# Shaping a minibinder for a putative phosphoglycerate mutase

The target, a putative phosphoglycerate mutase: MSRFPPLFILRHGETEWNAQGRLQGRFDSELTAQGLAQAKSQHRILAQQQLAGFAAISSPQGRAYATAKIALSGLVSPIKTDPALSEIGLGQWAGKNRVEMVRESGARDGFALYELAPEGEGFDALHARCQKFLKELRHPSVVVTHGITSRMLRLILTDQPIGALRSIDGGQGVVFHLSEGKQRRLTLGA

The starting design, a 63-residue minibinder: LDLTGIGNPTEEEQERFRSMLDYLNGKPASNPDEFAELTAGYSEEEKDELKRVLQVLLEWKDI

In silico complex, binder last:
Amino acid sequence: MSRFPPLFILRHGETEWNAQGRLQGRFDSELTAQGLAQAKSQHRILAQQQLAGFAAISSPQGRAYATAKIALSGLVSPIKTDPALSEIGLGQWAGKNRVEMVRESGARDGFALYELAPEGEGFDALHARCQKFLKELRHPSVVVTHGITSRMLRLILTDQPIGALRSIDGGQGVVFHLSEGKQRRLTLGA
Amino acid sequence: LDLTGIGNPTEEEQERFRSMLDYLNGKPASNPDEFAELTAGYSEEEKDELKRVLQVLLEWKDI
Repeated sequence: MSRFPPLFILRHGETEWNAQGRLQGRFDSELTAQGLAQAKSQHRILAQQQLAGFAAISSPQGRAYATAKIALSGLVSPIKTDPALSEIGLGQWAGKNRVEMVRESGARDGFALYELAPEGEGFDALHARCQKFLKELRHPSVVVTHGITSRMLRLILTDQPIGALRSIDGGQGVVFHLSEGKQRRLTLGA
Repeated sequence: LDLTGIGNPTEEEQERFRSMLDYLNGKPASNPDEFAELTAGYSEEEKDELKRVLQVLLEWKDI
């Protein structure tokens, strides 16, 4: 038997700060027109799935909750929030320009930024809160969260070591299905 | 070369960034004369920095 119930995991749609290349962390910004379209694509994908008995749980951060309201409309309710699904803390780099932080820090990739951020949460702490969240799940669930948090959840669900975080895929406007230790990236049509 | 305003590159921008990264890595590129002009006078450190920036921009859907 699987250690965890089946999950659908969504990242929030594109925000104004995503489009501007700004790191968000604890700060929030509005979904763009593309972000709204991405949430509607996620709704269409979810409408093709068997969702009887699924709970809906969102990050409380506005960009994630706004996405959840669109993606889950008419499919799963109520939408509960859980702060364990918030994006990784970025400390002093919340709100900074992503390209500028790469240049200033010498970060080798985007993941290194989250390791280097002064007063950032760090991957170990994120892993711990994700593991606790998953251990406490009682029902199949649709989860709406963020880029790094989604990757960490999926890393745990697929039983991979924390060092594999960089190899976990992502994206906006898609849905990941996690069941029996395997992930699938769901698209429209099939 | 100022890439700070680019958050989520379009498909066209992604193709251009992949081609520029290929150029900087010594591989065939679609606009080699343009890329040579844009990076004229760059030190090796500045080219390495540009590679890191391009890589981060191409990862947008994963972050």

The site on the target included a helix bearing R98, V99, V102 and R103, the loop from G106 to G110, and a pocket around F111, Y114, I148 and R151. The binder laid its third helix along the target's helix and loop, with its last residues at the pocket. Its N-terminal loop reached target E14, A19 and N97.

Every structure and binding effect described here was computed, and none was measured. Each candidate was built from the best design so far, the incumbent, and compared with it.

## The third helix and the C-terminus

We begin with E49S and V56A, which together gave higher predicted affinity and became the incumbent. Binder E49 had formed a salt bridge with target R103, which serine only grazed. Binder V56 had rested against target R98, V102, D109 and G110, whereas alanine made only light contact. Meanwhile, binder W60 settled onto target V102 and G110 and hydrogen-bonded to the G110 backbone, and binder D62 lost its salt bridge to target R151. The smaller residue at 56 may have made room for the tryptophan, although neither substitution was tested alone.

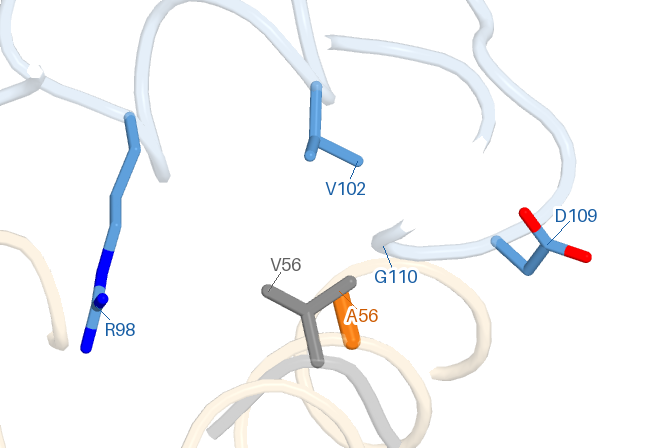
V56A near target R98, V102, D109 and G110, with the old side chain in gray, the new in orange and target residues in blue. Throughout, dashed lines are the polar contacts of just the one model drawn; some don't hold up in repeat predictions, and the text doesn't count them.

With A56P and D62E, the candidate was far less likely to bind, by the model, and had no reliable placement on the target. Proline lacks the amide hydrogen a helix needs, making it a natural suspect. But glutamate also lengthened binder residue 62, whose backbone had bonded to target R151 and G170.

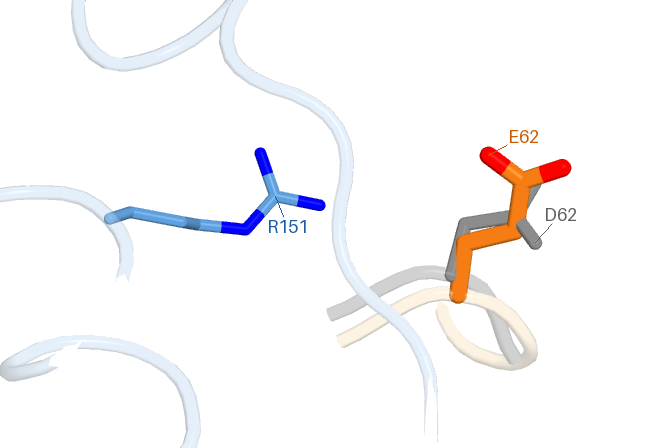
D62E beside target R151.

I63V, at the binder's tip, lowered predicted affinity. Isoleucine had nestled against target F111, G147 and I148. Valine instead touched target Y114 and I148 and made a backbone hydrogen bond to R11, while binder W60 lost its hold on target V102 and G110. A slightly shorter side chain seems to have reseated the whole end of the helix.

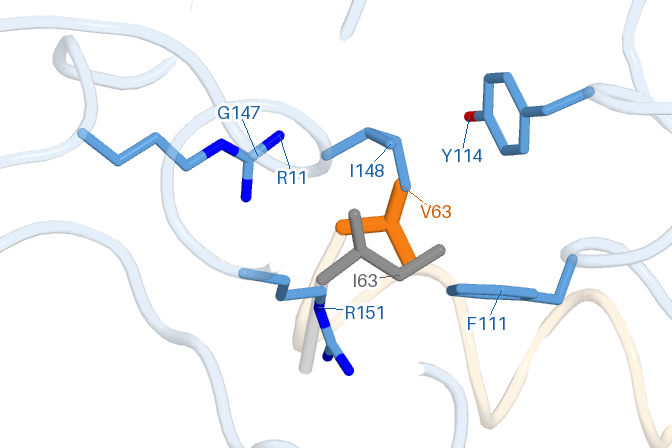
I63V among target R11, F111, Y114, G147 and I148.

## The N-terminal loop

The candidate carrying I6M, N8H, S49D and E59I scored far below the incumbent, and its bound position was uncertain. Binder I6 and S49 had made only glancing contacts, but N8 had hydrogen-bonded to target E14, and E59 to the backbone of target G110. Either bond could have mattered, and the combination could not tell us which.

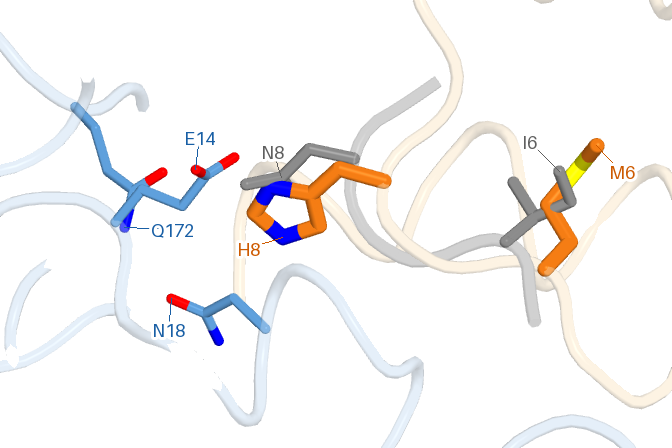
N8H and I6M, with target E14, N18 and Q172.

N8G alone made predicted affinity far lower, again without a trustworthy pose. Glycine removed the amide that had bonded to target E14 and probably loosened the binder's loop as well. Since histidine had also appeared in a poor candidate, the asparagine looked worth preserving.

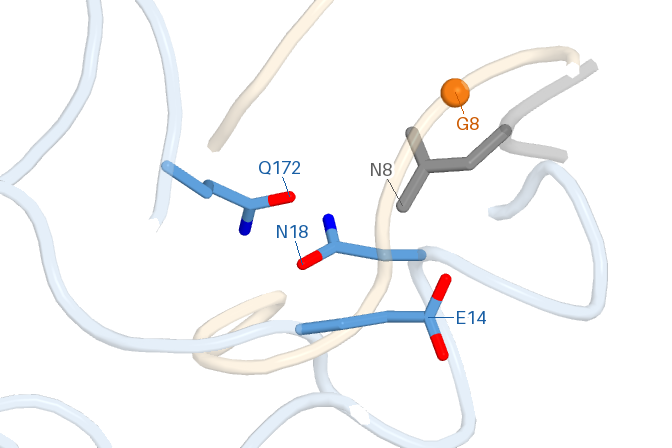
N8G laid onto the earlier design's pose, near target E14, N18 and Q172.

## Along the target's G106–F111 stretch

Next came E59D, which scored above the incumbent and replaced it. Like glutamate, aspartate hydrogen-bonded to the backbone of target G110 and sat near the similarly charged D109. It also fitted against target G110 and F111, and binder I63 gained a backbone hydrogen bond with target G171. The charge was unchanged, so the likely benefit was a shorter reach that let the helix sit closer.

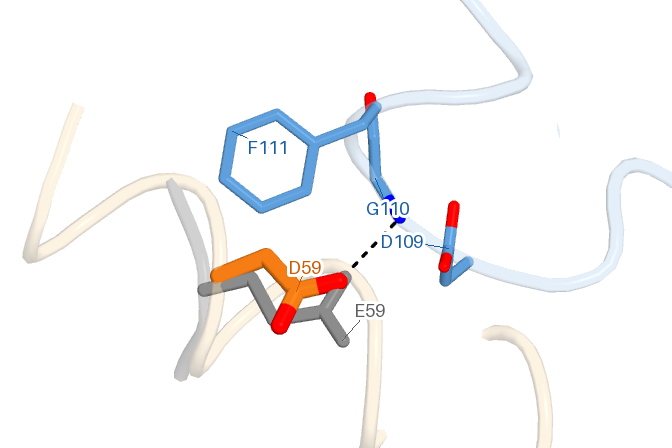
E59D beside target D109, G110 and F111.

R52Y left predicted affinity about the same, and the incumbent kept its arginine. That arginine lay against target G106 and R108. Tyrosine gave up G106 but stayed against R108 and hydrogen-bonded to it, apparently an even trade.

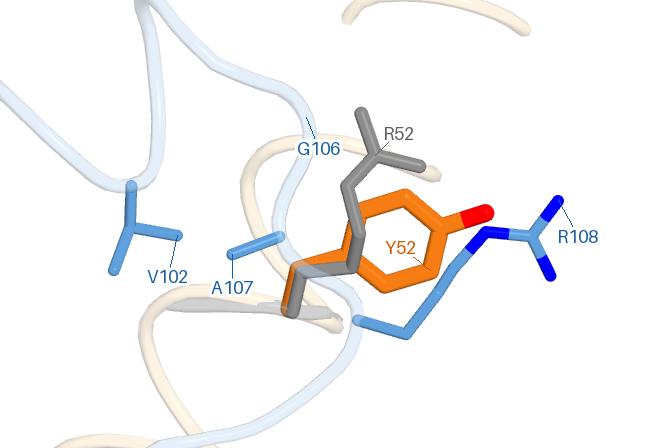
R52Y with target V102, G106, A107 and R108.

By the model, L1D with A56Y was far less likely to bind, and no dependable complex emerged. Binder L1 had reached target R103 through its backbone, which aspartate could in principle also do. Tyrosine, however, put a large ring where alanine had sat by target V102, D109 and G110. Crowding was plausible, though unproven by this pair.

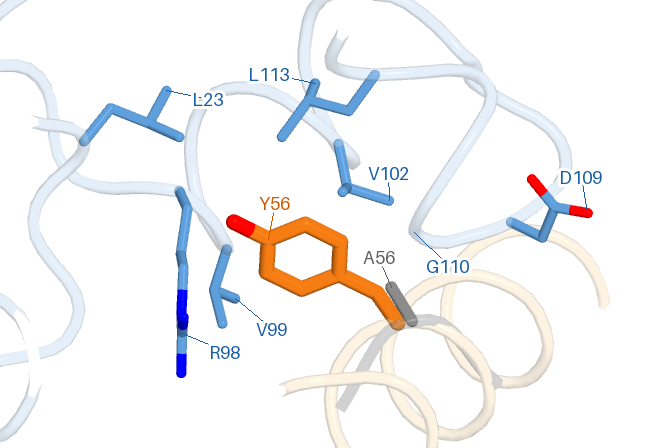
A56Y laid onto the earlier design's pose, near target R98, V102, D109 and G110.

Predicted affinity was also far lower for I6E, R52K, D59W and I63L together, a candidate the model could not place with confidence. Tryptophan replaced the short acid that bonded to target G110, and leucine reshaped the binder's tip against target F111 and I148. With new side chains also beside target R98 and R108, no single cause could be assigned.

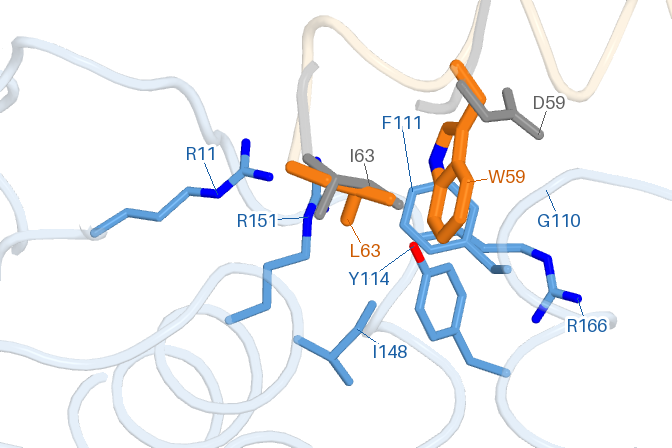
I63L and D59W laid onto the earlier design's pose, near target G110, F111, Y114 and I148.

A56Q, on its own, scored far below the incumbent and yielded no convincing pose. Alanine had only brushed target V102, D109 and G110, so one might have imagined room to spare. More likely, a long polar side chain could not fit between that surface and binder W60. A light contact can mark a very tight space.

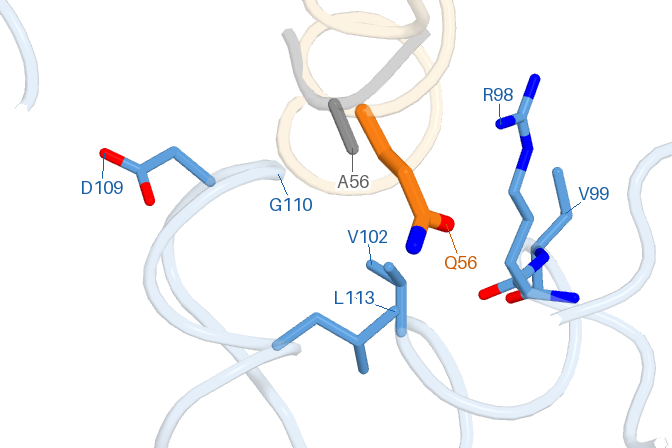
A56Q laid onto the earlier design's pose, near target V102, D109, G110 and L113.

## The two ends and the helix between them

Q14A, A29V, L38E and D62N raised predicted affinity, and all were carried forward. Binder positions 14, 29 and 38 had no lasting contact with the target before or after. In the outgoing incumbent, D62 once more formed a salt bridge with target R151, but it also lay near the negative D169. Asparagine kept the backbone hydrogen bond to R151 and made another with the backbone of target G170, while binder T4 gained contact with target E100. Relief of charge repulsion may have outweighed the lost salt bridge, although the other substitutions could have helped through the binder's fold.

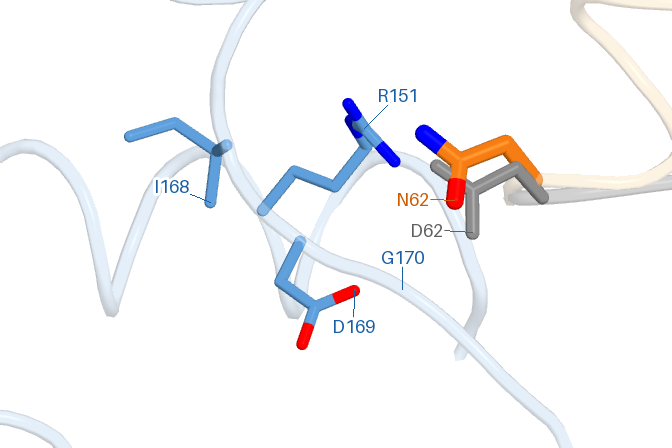
D62N beside target R151, I168, D169 and G170.

The pair G7S and I63L was less likely to bind, by the model. Binder S7 added contacts with target A19 and Q20, including a hydrogen bond to the A19 backbone, and L63 extended the tip's contacts to target Y114 and R151. Yet binder T4 lost its backbone bond to target N97, and binder V53 slipped off target V102. The local gains may have come at the expense of the overall fit.

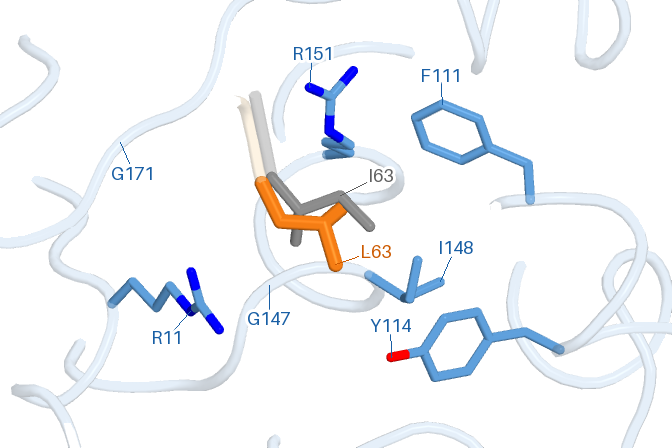
I63L among target F111, Y114, G147, I148, R151 and G171.

For S49E with V53Y, predicted affinity was far lower. The restored glutamate made no consistent contact with the target, so its original salt bridge did not return. Tyrosine kept valine's contacts with target V99, V102 and R103 and added a hydrogen bond to R103, while binder T4 lost touch with target E100. These modest changes did not explain so large a drop.

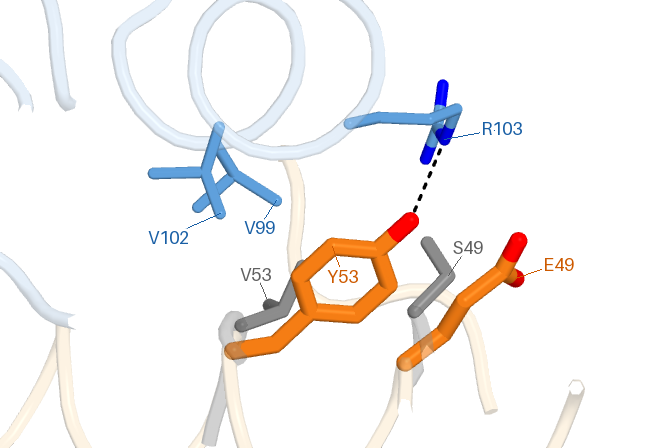
V53Y and S49E facing target V99, V102 and R103.

T4Q, Q55W, W60Q and N62Y together scored far below the incumbent, leaving the binding mode unresolved. Binder W60 had covered target R98, V99, V102, G110 and L113, a surface glutamine could hardly fill. Its loss was an obvious suspect, but the other substitutions altered residues that met target N97, D109 and R151.

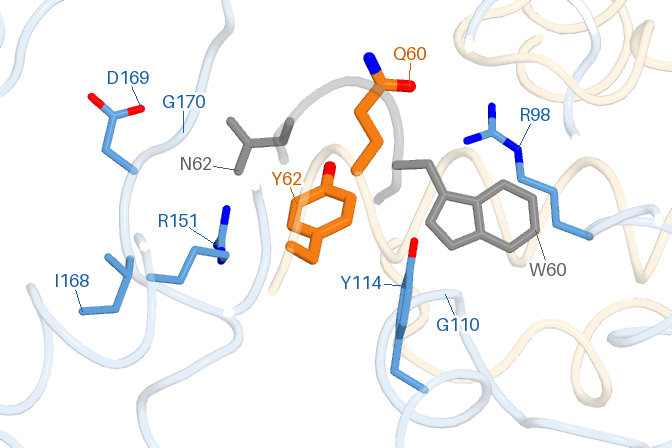
W60Q and N62Y laid onto the earlier design's pose, near target R98, G110, R151 and G170.

With T4V and D59E, the model judged binding less likely. Binder V4 kept the backbone bond to target N97 and the contact with E100, but no longer rested on N97 or V99. Binder E59 still bonded to target G110 but leaned on D109, and binder V53 and Q55 lost contact with target V102 and D109, respectively. This agreed with the earlier preference for aspartate, though valine may have contributed.

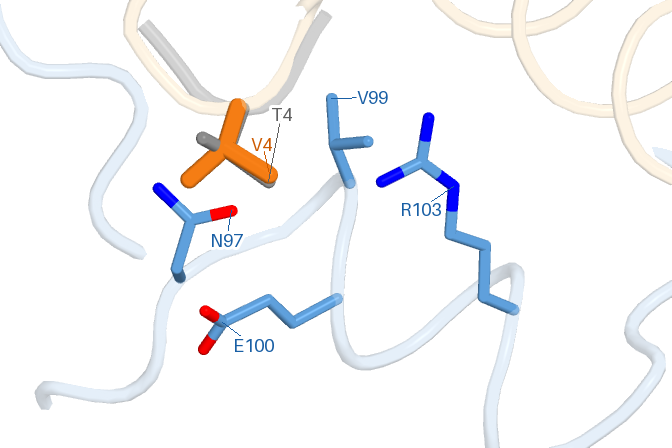
T4V near target N97, V99, E100 and R103.

N62L gave far lower predicted affinity and no credible placement. Asparagine's hydrogen bonds to target R151 and G170 had run through its backbone, yet the side chain evidently mattered. Leucine probably suited the charged surroundings poorly, or disturbed the backbone shape at the end of the binder's helix.

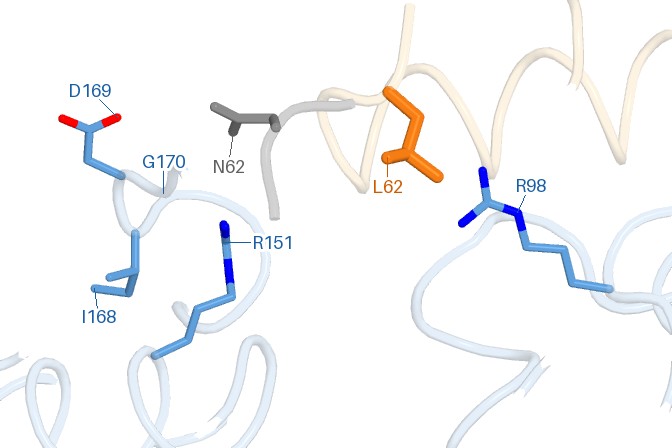
N62L laid onto the earlier design's pose, near target R151, I168, D169 and G170.

## What this target asks of a binder

The best design overall carried Q14A, A29V, L38E, E49S, V56A, E59D and D62N: LDLTGIGNPTEEEAERFRSMLDYLNGKPVSNPDEFAEETAGYSEEEKDSLKRVLQALLDWKNI

Its predicted affinity was far higher than that of the starting design, and its interface was modelled with confidence.

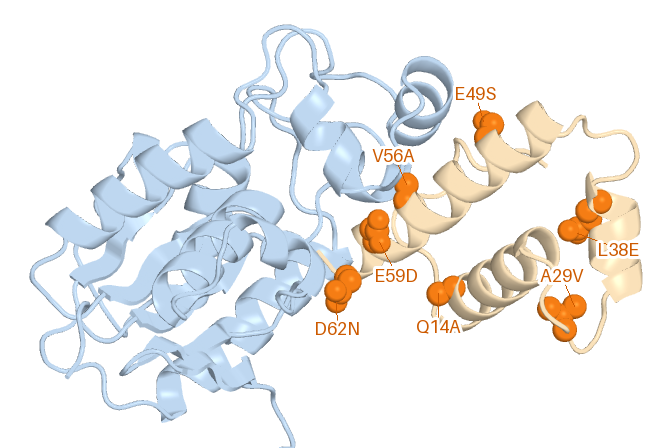
The final complex, with the target in pale blue, the binder in pale orange and side chains that differ from the start as orange spheres.

The predictions favored a closely seated third helix, held at both ends of the site. In the middle, binder V53, L57 and W60 supplied hydrophobic cover around target V99 and V102, with a small alanine at 56 beside them. Position 59 did best with a short aspartate that bonded to the target's G110 backbone, while 52 accepted arginine or tyrosine.

At the binder's C-terminus, the predictions favored a compact polar residue at 62, with asparagine in the best design, and isoleucine at 63 against target F111, G147 and I148. At the other end, they favored keeping binder N8 for its bond to target E14, with T4 and G7 meeting target N97 and R98.

The clearest things to avoid, each tested alone, were glutamine at 56, leucine at 62, glycine at 8 and valine at 63. Bulky replacements at 53, 56 and 59 appeared only in combinations, all with far lower predicted affinity. Extra contacts did not guarantee a better prediction, and the interface substitutions that were retained all left the side chain smaller or about the same size.